# Tuning an antibody against a BON domain protein

A lone tryptophan sits in a loop near the start of this target, a BON domain-containing protein from Streptosporangiales. Together with nearby helices, strands and loops, it forms the site for a designed antibody Fv.

Target: MDIWDPPHYVAARVQRAIAEDERTNELGIKVDIRGDQLFLRGQVCEEDQRERVAEVAAEAAPGLVVHNEVICVAVGEPGEEELL

Starting antibody: VH: EVQLLESGGGLVQPGGSLRLSCAASGFTFSSFIMSWVRQAPGKGLEWVSSISRLGSYTYYADSVKGRFTISRDNSKNTLYLQMNSLRAEDTAVYYCARGHHQITDSPSIEPVWGQGTTVTVSS VL: QAVLTQPASLSASPGASASLTCTLRSGINVGDYTVYWYQQKPGSPPQYLLRYNSDSDKQQGSGVPSRFSGSKDASANAGILLISGLQSEDEADYYCMIKGNAISVFGGGTKLTVL

In silico complex, binder last:
Amino acid sequence: MDIWDPPHYVAARVQRAIAEDERTNELGIKVDIRGDQLFLRGQVCEEDQRERVAEVAAEAAPGLVVHNEVICVAVGEPGEEELL
Amino acid sequence: EVQLLESGGGLVQPGGSLRLSCAASGFTFSSFIMSWVRQAPGKGLEWVSSISRLGSYTYYADSVKGRFTISRDNSKNTLYLQMNSLRAEDTAVYYCARGHHQITDSPSIEPVWGQGTTVTVSS
Amino acid sequence: QAVLTQPASLSASPGASASLTCTLRSGINVGDYTVYWYQQKPGSPPQYLLRYNSDSDKQQGSGVPSRFSGSKDASANAGILLISGLQSEDEADYYCMIKGNAISVFGGGTKLTVL
């Protein structure tokens, strides 16, 4: 009777879409939903991955406003680790 | 200039079918959720249907589920609404609508509506 | 039970202010939703005015005068469109809208008369 799916169901759908996309399927992305707002959090190695995660989420949740809080962390050679 | 131009409206008998089209220009069509919104004579706005950027997800008002099908062809910058089993209560002006940019780092993009196309369902 | 409720009509004098309300159904918290506002004049499609989520997350539509503003009244569970310095051209129908997960919902609209 409500005009929208429960937040938990939508979050699961978005999480599944991210997990099934070949460019994002190995990224540990967290999805949180509050009302019409969707928040993506996590770390990736490349800006293209960060952008792709937001695109996948937007497609799976077209009625929500996507806040891309995924950060792009440069990963160096072994022994050149960048601390957060 | 951003433009949305609806076409395909007309007079049809109850139980009939129509296919509405919306030609989009002046923006990257495949970046936006697209919607149909209708307004019956003398009445308010009623959301009818929405489609995701790539067409993977479609959504319908309960009043049209099973009768209407939204689709898009991103290569032709065109949105469609196939309306079957039309009823008198489907009589309305149908607007094509572009939503806001769905990802928040683009603050200047606003909704755009077409001029509408009229559907009349009457014996 | 309507998701969004707007009064059917409102009247105000030129130069005064009009406060148009958009009340969300019990169980849907206005604090969680961006409220969109549209103006419609006879014979024309709706025109986007503004959206309001918070003071740090809002947008004025292109060409929309600054005398139009949005806010929320949490205690009334409502979005508010304030029109100050009313002019005769502000006489129109005003619709609010929120987005559910995949669904847009419009209020019934308010006819504003400027007398």
């Amino acid at each position: 009777m409500d005009i929208w799916d429960p937040p938990h169901y939508v979050a699961a759908r978005v999480q599944r879409a991210i997990a099934e996309d070949e460019r994002t399927n190995e990224l540990g992305i967290k999805v949180d939903i509050r009302g019409d707002q969707l928040f993506l959090r996590g770390q990736v190695c490349e800006e293209d991955q960060r952008e792709r995660v937001a695109e996948v989420a937007a497609e799976a949740a077209p009625g929500l406003v996507v806040h891309n809080e995924v950060i792009c962390v440069a990963v160096g050679e072994p022994g050149e680790e960048e601390l957060l | 200039e951003v433009q949305l131009l609806e076409s395909g409206g007309g007079l049809v008998q109850p139980g009939g079918s129509l296919r509405l089209s919306c030609a989009a220009s002046g923006f990257t069509f495949s970046s936006f959720i697209m919607s149909w919104v209708r307004q019956a004579p003398g009445k308010g706005l009623e959301w009818v249907s929405s489609i995701s950027r790539l067409g993977s997800y479609t959504y319908y008002a309960d009043s049209v589920k099973g009768r209407f099908t939204i689709s898009r062809d991103n290569s032709k910058n065109t949105l469609y609404l196939q309306m079957n089993s039309l009823r008198a209560e489907d009589t309305a002006v149908y607007y094509c609508a572009r939503g806001h940019h769905q990802i928040t780092d683009s603050p200047s993009i606003e909704p755009v509506w077409g001029q509408g196309t009229t559907v009349t369902v009457s014996s | 039970q309507a998701v969004l409720t707007q009064p059917a009509s409102l009247s105000a004098s030129p130069g005064a202010s009009a406060s148009l309300t958009c009340t969300l159904r019990s169980g849907i918290n206005v604090g969680d939703y961006t409220v969109y506002w549209y103006q419609q004049k006879p014979g024309s499609p709706p025109q986007y005015l503004l959206r309001y989520n918070s003071d740090s997350d809002k947008q004025q539509g292109s060409g929309v005068p600054s005398r139009f503003s949005g806010s929320k009244d949490a205690s009334a569970n409502a979005g508010i469109l304030l029109i100050s310095g009313l002019q005769s051209e502000d006489e129109a129908d005003y619709y609010c809208m929120i987005k559910g997960n995949a669904i847009s919902v419009f209020g019934g609209g308010t006819k504003l008369t400027v007398l």

HC and LC mark the antibody's heavy and light chains, and residues without a prefix belong to the target. Numbering runs sequentially along each chain shown. All structures and binding effects here come from computation, not from experiment.

At the start, the light chain surrounds W4, CDR-H2 gathers around E59, and CDR-H3 lies along the strand containing V66. Each mutant is made from the running best and compared with it.

1. What does LC I28→R do in CDR-L1? Predicted binding stays about the same. The isoleucine rests against W4, and so does the arginine. Its long side chain can probably cover the ring in a similar way, with no evident benefit from the charge.

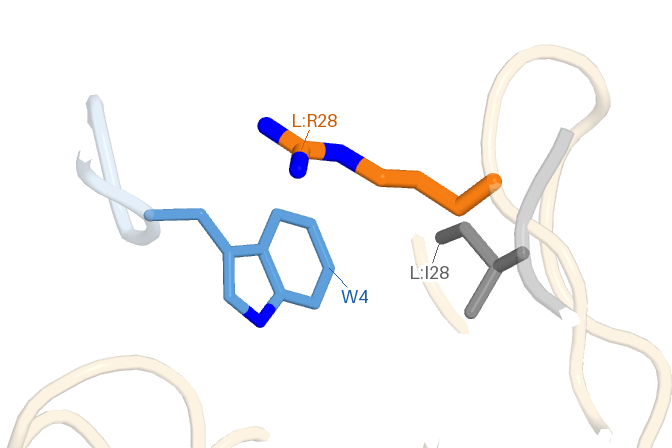
LC I28→R beside target W4, with the old side chain in gray, the new in orange and the target in blue. These views use one predicted model apiece and draw its polar contacts as dashes; only those that persist from model to model count as bonds in the text.

2. How does LC N101→L fare in CDR-L3? It is predicted to bind about as tightly. The asparagine touches W4, D5 and V10 and hydrogen-bonds to the D5 backbone. Leucine instead meets A61 and forms a backbone hydrogen bond with G63, apparently an even trade.

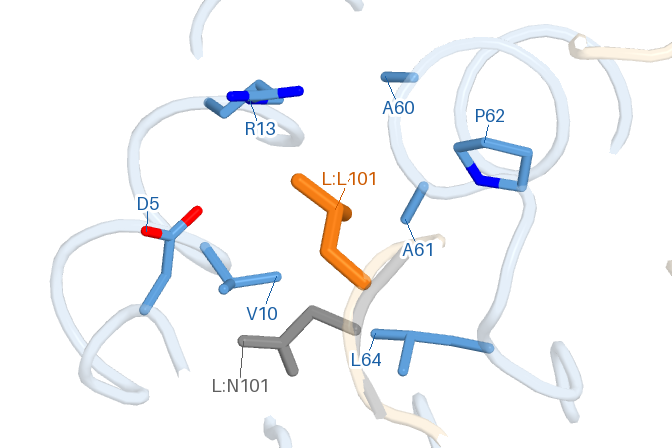
LC N101→L among target residues including D5, V10 and A61.

3. What about HC Y59→L in CDR-H2? The prediction hardly moves. The tyrosine hydrogen-bonds to R13 and leans on P62, whereas leucine only grazes P62. HC Y57 picks up contact with that proline, which may cover the loss.

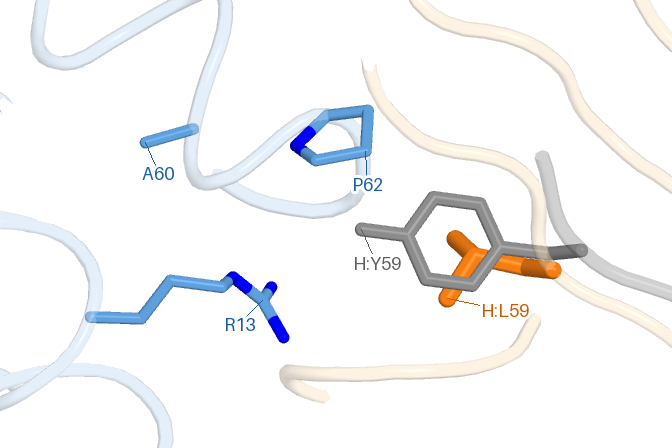
HC Y59→L with target R13, A60 and P62.

4. What happens with LC A102→G in CDR-L3? This mutant is predicted to bind more tightly and replaces the start as the running best. Alanine only brushes G63, but glycine makes a backbone-to-backbone hydrogen bond with P62, perhaps because its flexibility lets the two loops meet. LC T34 also gains a hydrogen bond to D36, while HC Q102 loses its bonds to the A58 and P62 backbones and LC V3 leaves W4.

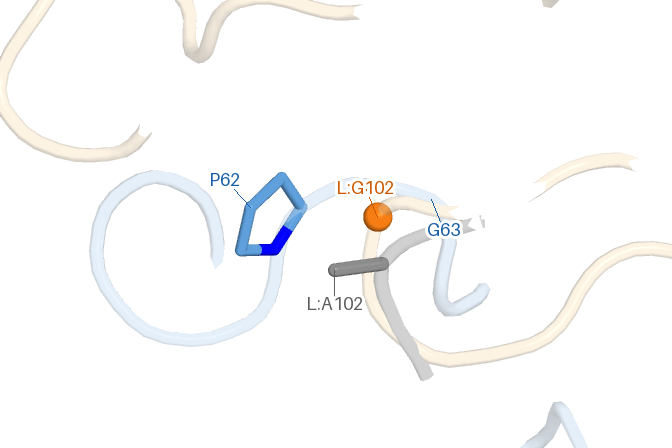
LC A102→G next to target P62 and G63.

5. Does HC H100→L in CDR-H3 make a difference? Predicted binding is essentially unchanged. The histidine scarcely reaches V65, and leucine has no lasting contact with the target, so there seems to be little at stake here.

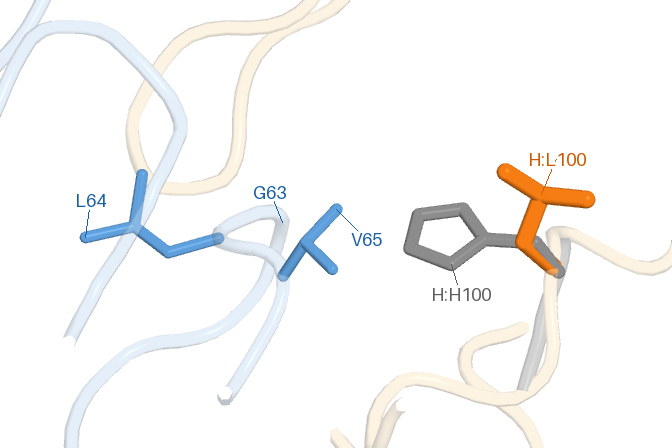
HC H100→L with target G63, L64 and V65.

6. What follows from HC Y57→P in CDR-H2? The antibody is predicted to bind far more weakly. The tyrosine lies across R13, E59 and A60, while proline merely skims P62. The antibody shifts on the target: HC S52 loses its hydrogen bond to E59, and both it and HC I33 come off P62. New hydrogen bonds from CDR-H3 do not make up for this. The missing aromatic surface and proline's constraint on the backbone may both contribute.

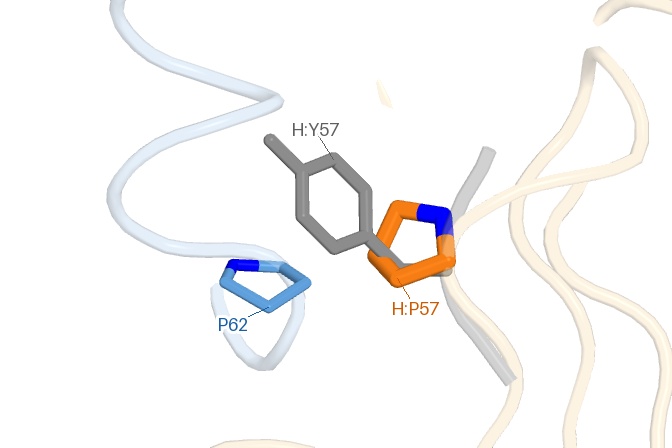
HC Y57→P near target P62, with the old antibody laid onto the new pose.

7. How does LC N53→Y play out in CDR-L2? It is predicted to bind more tightly and becomes the running best. Asparagine hardly reaches Q37, whereas tyrosine packs against it, suggesting that the ring spans a gap. Elsewhere, HC Q102 and HC T104 gain hydrogen bonds to the A58 and V66 backbones respectively, and LC D32 settles against R34. HC R53 loses its bond to the E55 backbone.

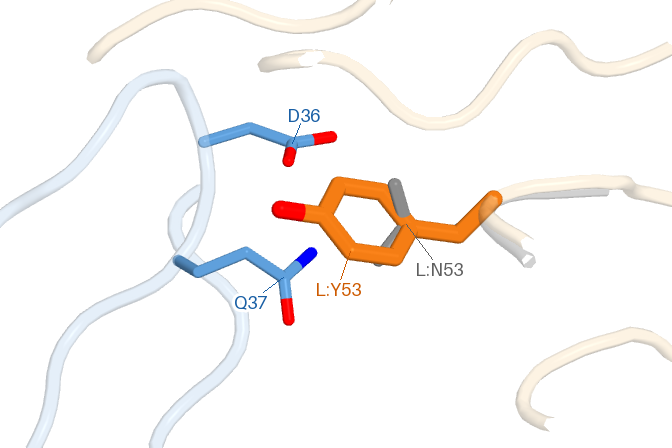
LC N53→Y beside target D36 and Q37.

8. What is the effect of LC D32→G in CDR-L1? Modelled binding stays level. The salt bridge and packing with R34 disappear, as does a hydrogen bond from LC T34 to Q37, but the backbone bond with D36 survives. The salt bridge may be worth little overall, since charged groups must shed water to pair.

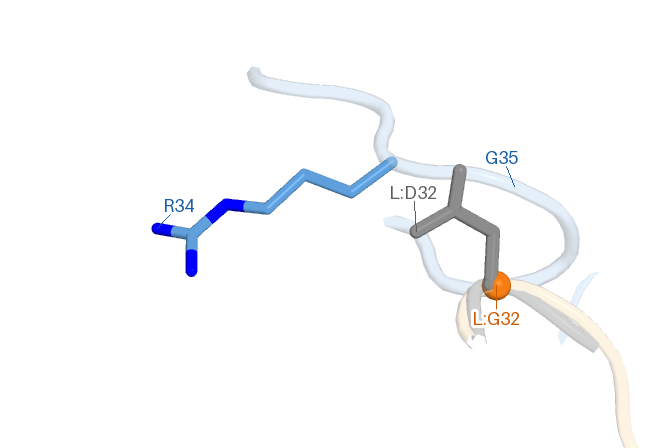
LC D32→G with target R34 and G35.

9. What do HC I33→T + HC G99→D do together? The pair is predicted to bind more tightly, and both changes join the running best. In CDR-H1, threonine sits against P62 as isoleucine does. In CDR-H3, aspartate just reaches G63, where glycine has no stable contact. New packing appears between HC S52 and E59, HC R53 and A58, and LC I28 and W4. The benefit may therefore be indirect, and neither change can be credited alone.

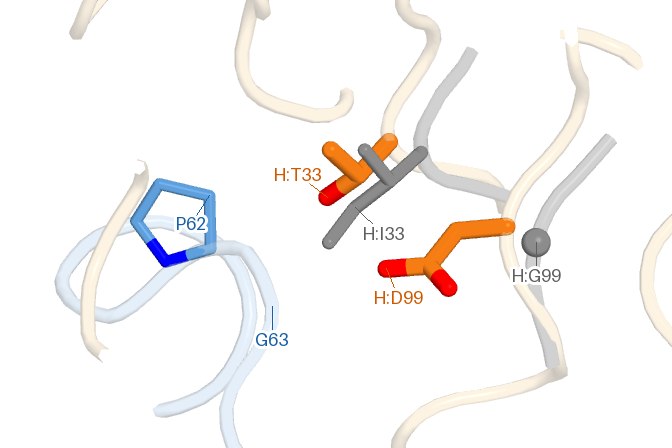
HC I33→T + HC G99→D near target P62 and G63.

10. And what of HC Q102→L + LC Y53→W? This mutant is predicted to bind more weakly. The CDR-H3 glutamine hydrogen-bonds to the backbones of A58, A61 and L64. Leucine loses those bonds and rests on G63 and L64, though its backbone still pairs with V66. The tryptophan keeps the contact with Q37. Losing the glutamine's amide is the likelier cause, but the bulkier ring cannot be ruled out.

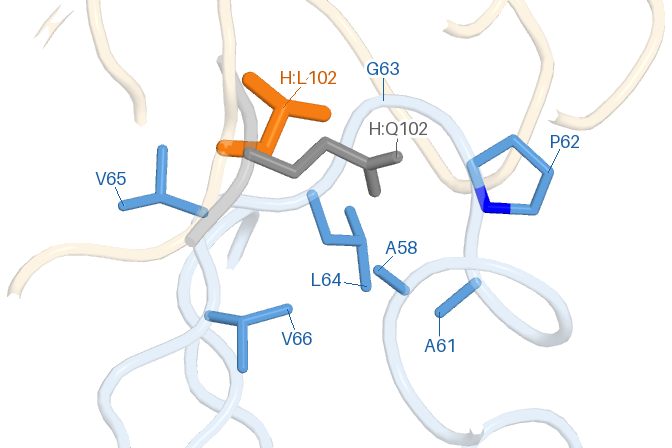
HC Q102→L among target residues including A58, A61, L64 and V66.

11. Where does HC S56→R + LC G102→T lead? Binding is predicted to be weaker. Arginine keeps the packing and backbone bond with E59 but lacks the serine's side-chain hydrogen bond. Threonine touches D5 and gives up the glycine's backbone bond with P62, while LC N101 swaps its bond to R13 for one to the D5 backbone. The heavy chain gains bonds to the P62 backbone, seemingly too little to compensate. Either change, or both, could be responsible.

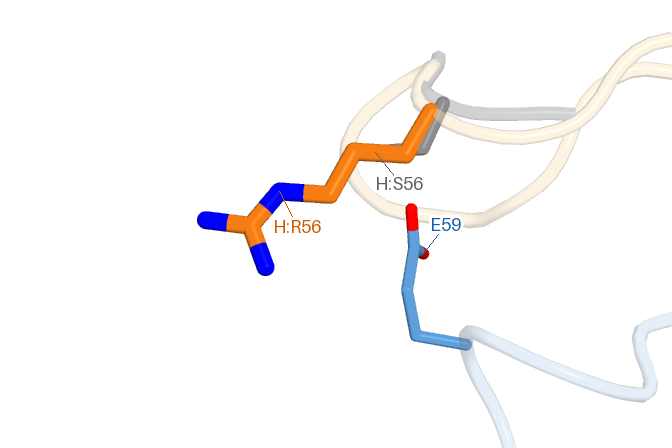
HC S56→R beside target E59.

12. What does a negative charge do in LC N101→D? The mutant is predicted to bind much like the running best. In this background, the asparagine touches V10 and L64 and hydrogen-bonds to R13. Aspartate keeps V10 and forms a salt bridge with R13, but it also lies close to the negative D5. Attraction and repulsion plausibly cancel.

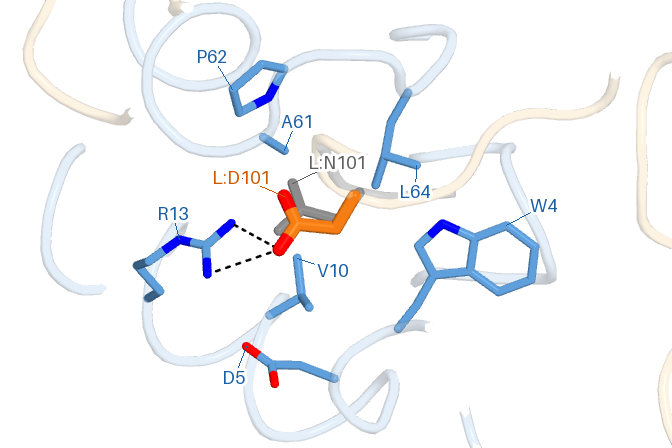
LC N101→D among target residues including D5, V10 and R13.

13. Does removing a hydroxyl with LC Y53→F matter? The prediction is about even. Both rings pack against Q37, which suggests that tyrosine's advantage over asparagine comes from the ring itself.

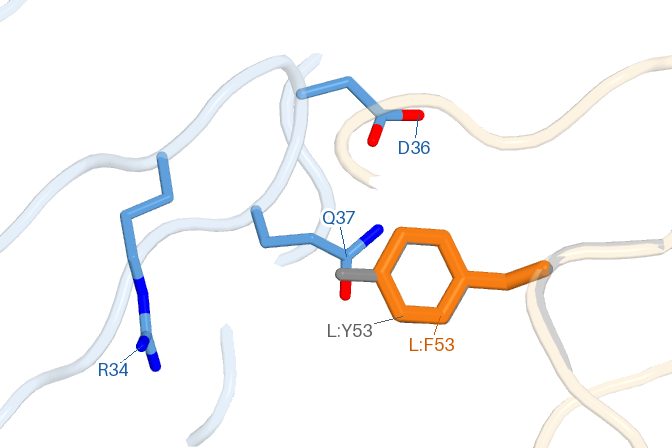
LC Y53→F with target R34, D36 and Q37.

14. How about trimming a methyl group with HC T33→S? Expected binding remains similar. Threonine presses on P62, while serine makes only glancing contact with P62 and G63. Close packing from this position appears to be dispensable.

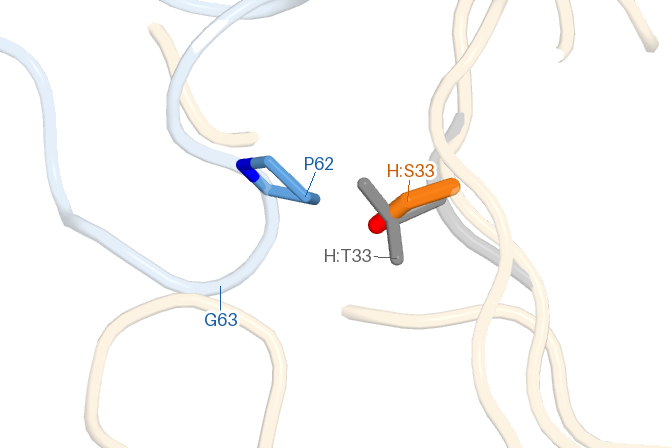
HC T33→S next to target P62 and G63.

15. What comes of LC Y33→F in CDR-L1? It is predicted to bind about equally well. Phenylalanine covers W4, G35 and D36 just as tyrosine does, so the hydroxyl seems to add little.

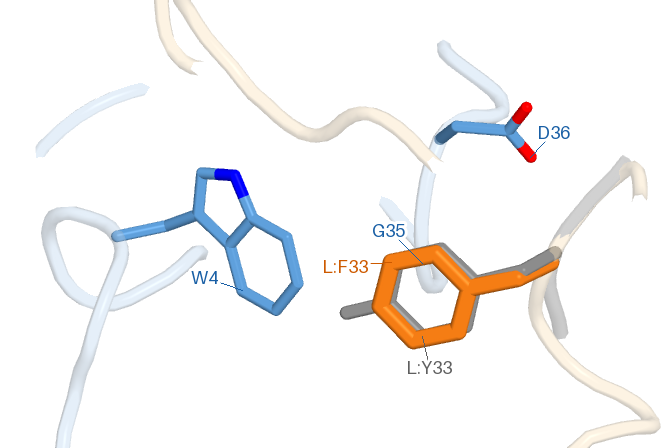
LC Y33→F with target W4, G35 and D36.

16. How does HC L54→K + LC Y33→M compare? Predicted binding holds steady. Lysine preserves the leucine's packing and backbone hydrogen bond with E59, and methionine stays on W4 and G35 while losing D36. Both positions seem to accept a long, flexible side chain, at least in combination.

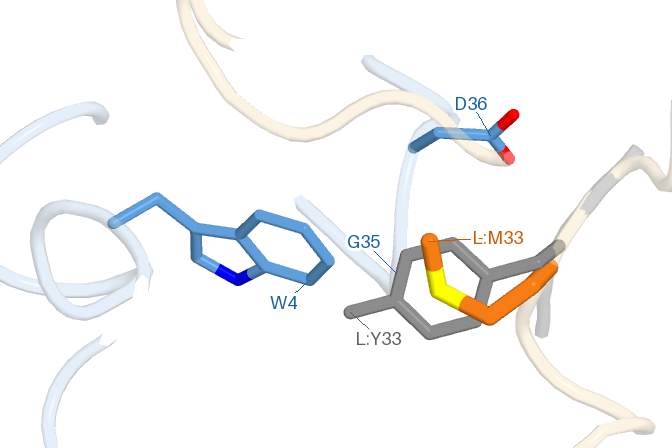
LC Y33→M with target W4, G35 and D36.

The best design overall is mutant 9, which carries LC A102→G + LC N53→Y + HC I33→T + HC G99→D. It is predicted to bind far more tightly than the start, and its interface is modelled with confidence.

Final antibody: VH: EVQLLESGGGLVQPGGSLRLSCAASGFTFSSFTMSWVRQAPGKGLEWVSSISRLGSYTYYADSVKGRFTISRDNSKNTLYLQMNSLRAEDTAVYYCARDHHQITDSPSIEPVWGQGTTVTVSS VL: QAVLTQPASLSASPGASASLTCTLRSGINVGDYTVYWYQQKPGSPPQYLLRYYSDSDKQQGSGVPSRFSGSKDASANAGILLISGLQSEDEADYYCMIKGNGISVFGGGTKLTVL

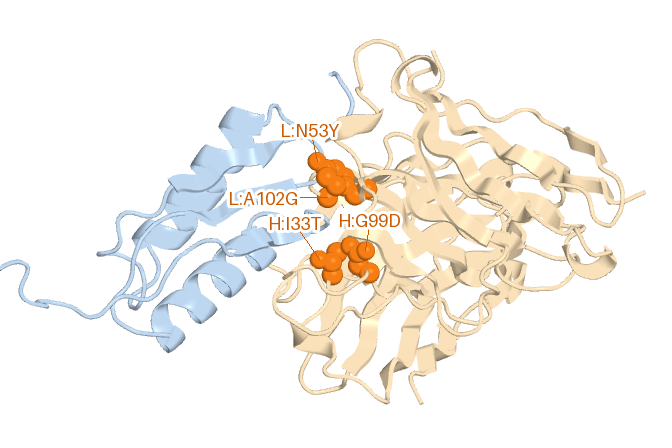
The final complex, with the target in pale blue, the antibody in pale orange and side chains that differ from the start as orange spheres.

What does this target want from a binder? The predictions favor hydrogen bonds to its backbone from A58 to V66. Glutamine at HC 102 supplies them through both side chain and backbone, HC T104 pairs with V66, and glycine at LC 102 bonds to P62. Nearby, E59 is held by the serines at HC 52 and HC 56 and by the CDR-H2 backbone, with the ring of HC Y57 alongside. Threonine at HC 33 and aspartate at HC 99 are favored as a pair, and serine does about as well as that threonine.

On the light chain, the predictions favor tyrosine or phenylalanine at LC 53, facing Q37. W4 is wrapped by LC I28, LC Y33, LC I98 and LC I103, and the first two accept other side chains that keep the contact.

The predictions argue most strongly against proline at HC 57. On the less certain evidence of paired changes, they also discourage leucine at HC 102 together with tryptophan at LC 53, and arginine at HC 56 together with threonine at LC 102. Salt bridges look like a low priority, since neither adding one to R13 nor removing one from R34 appreciably shifts predicted binding.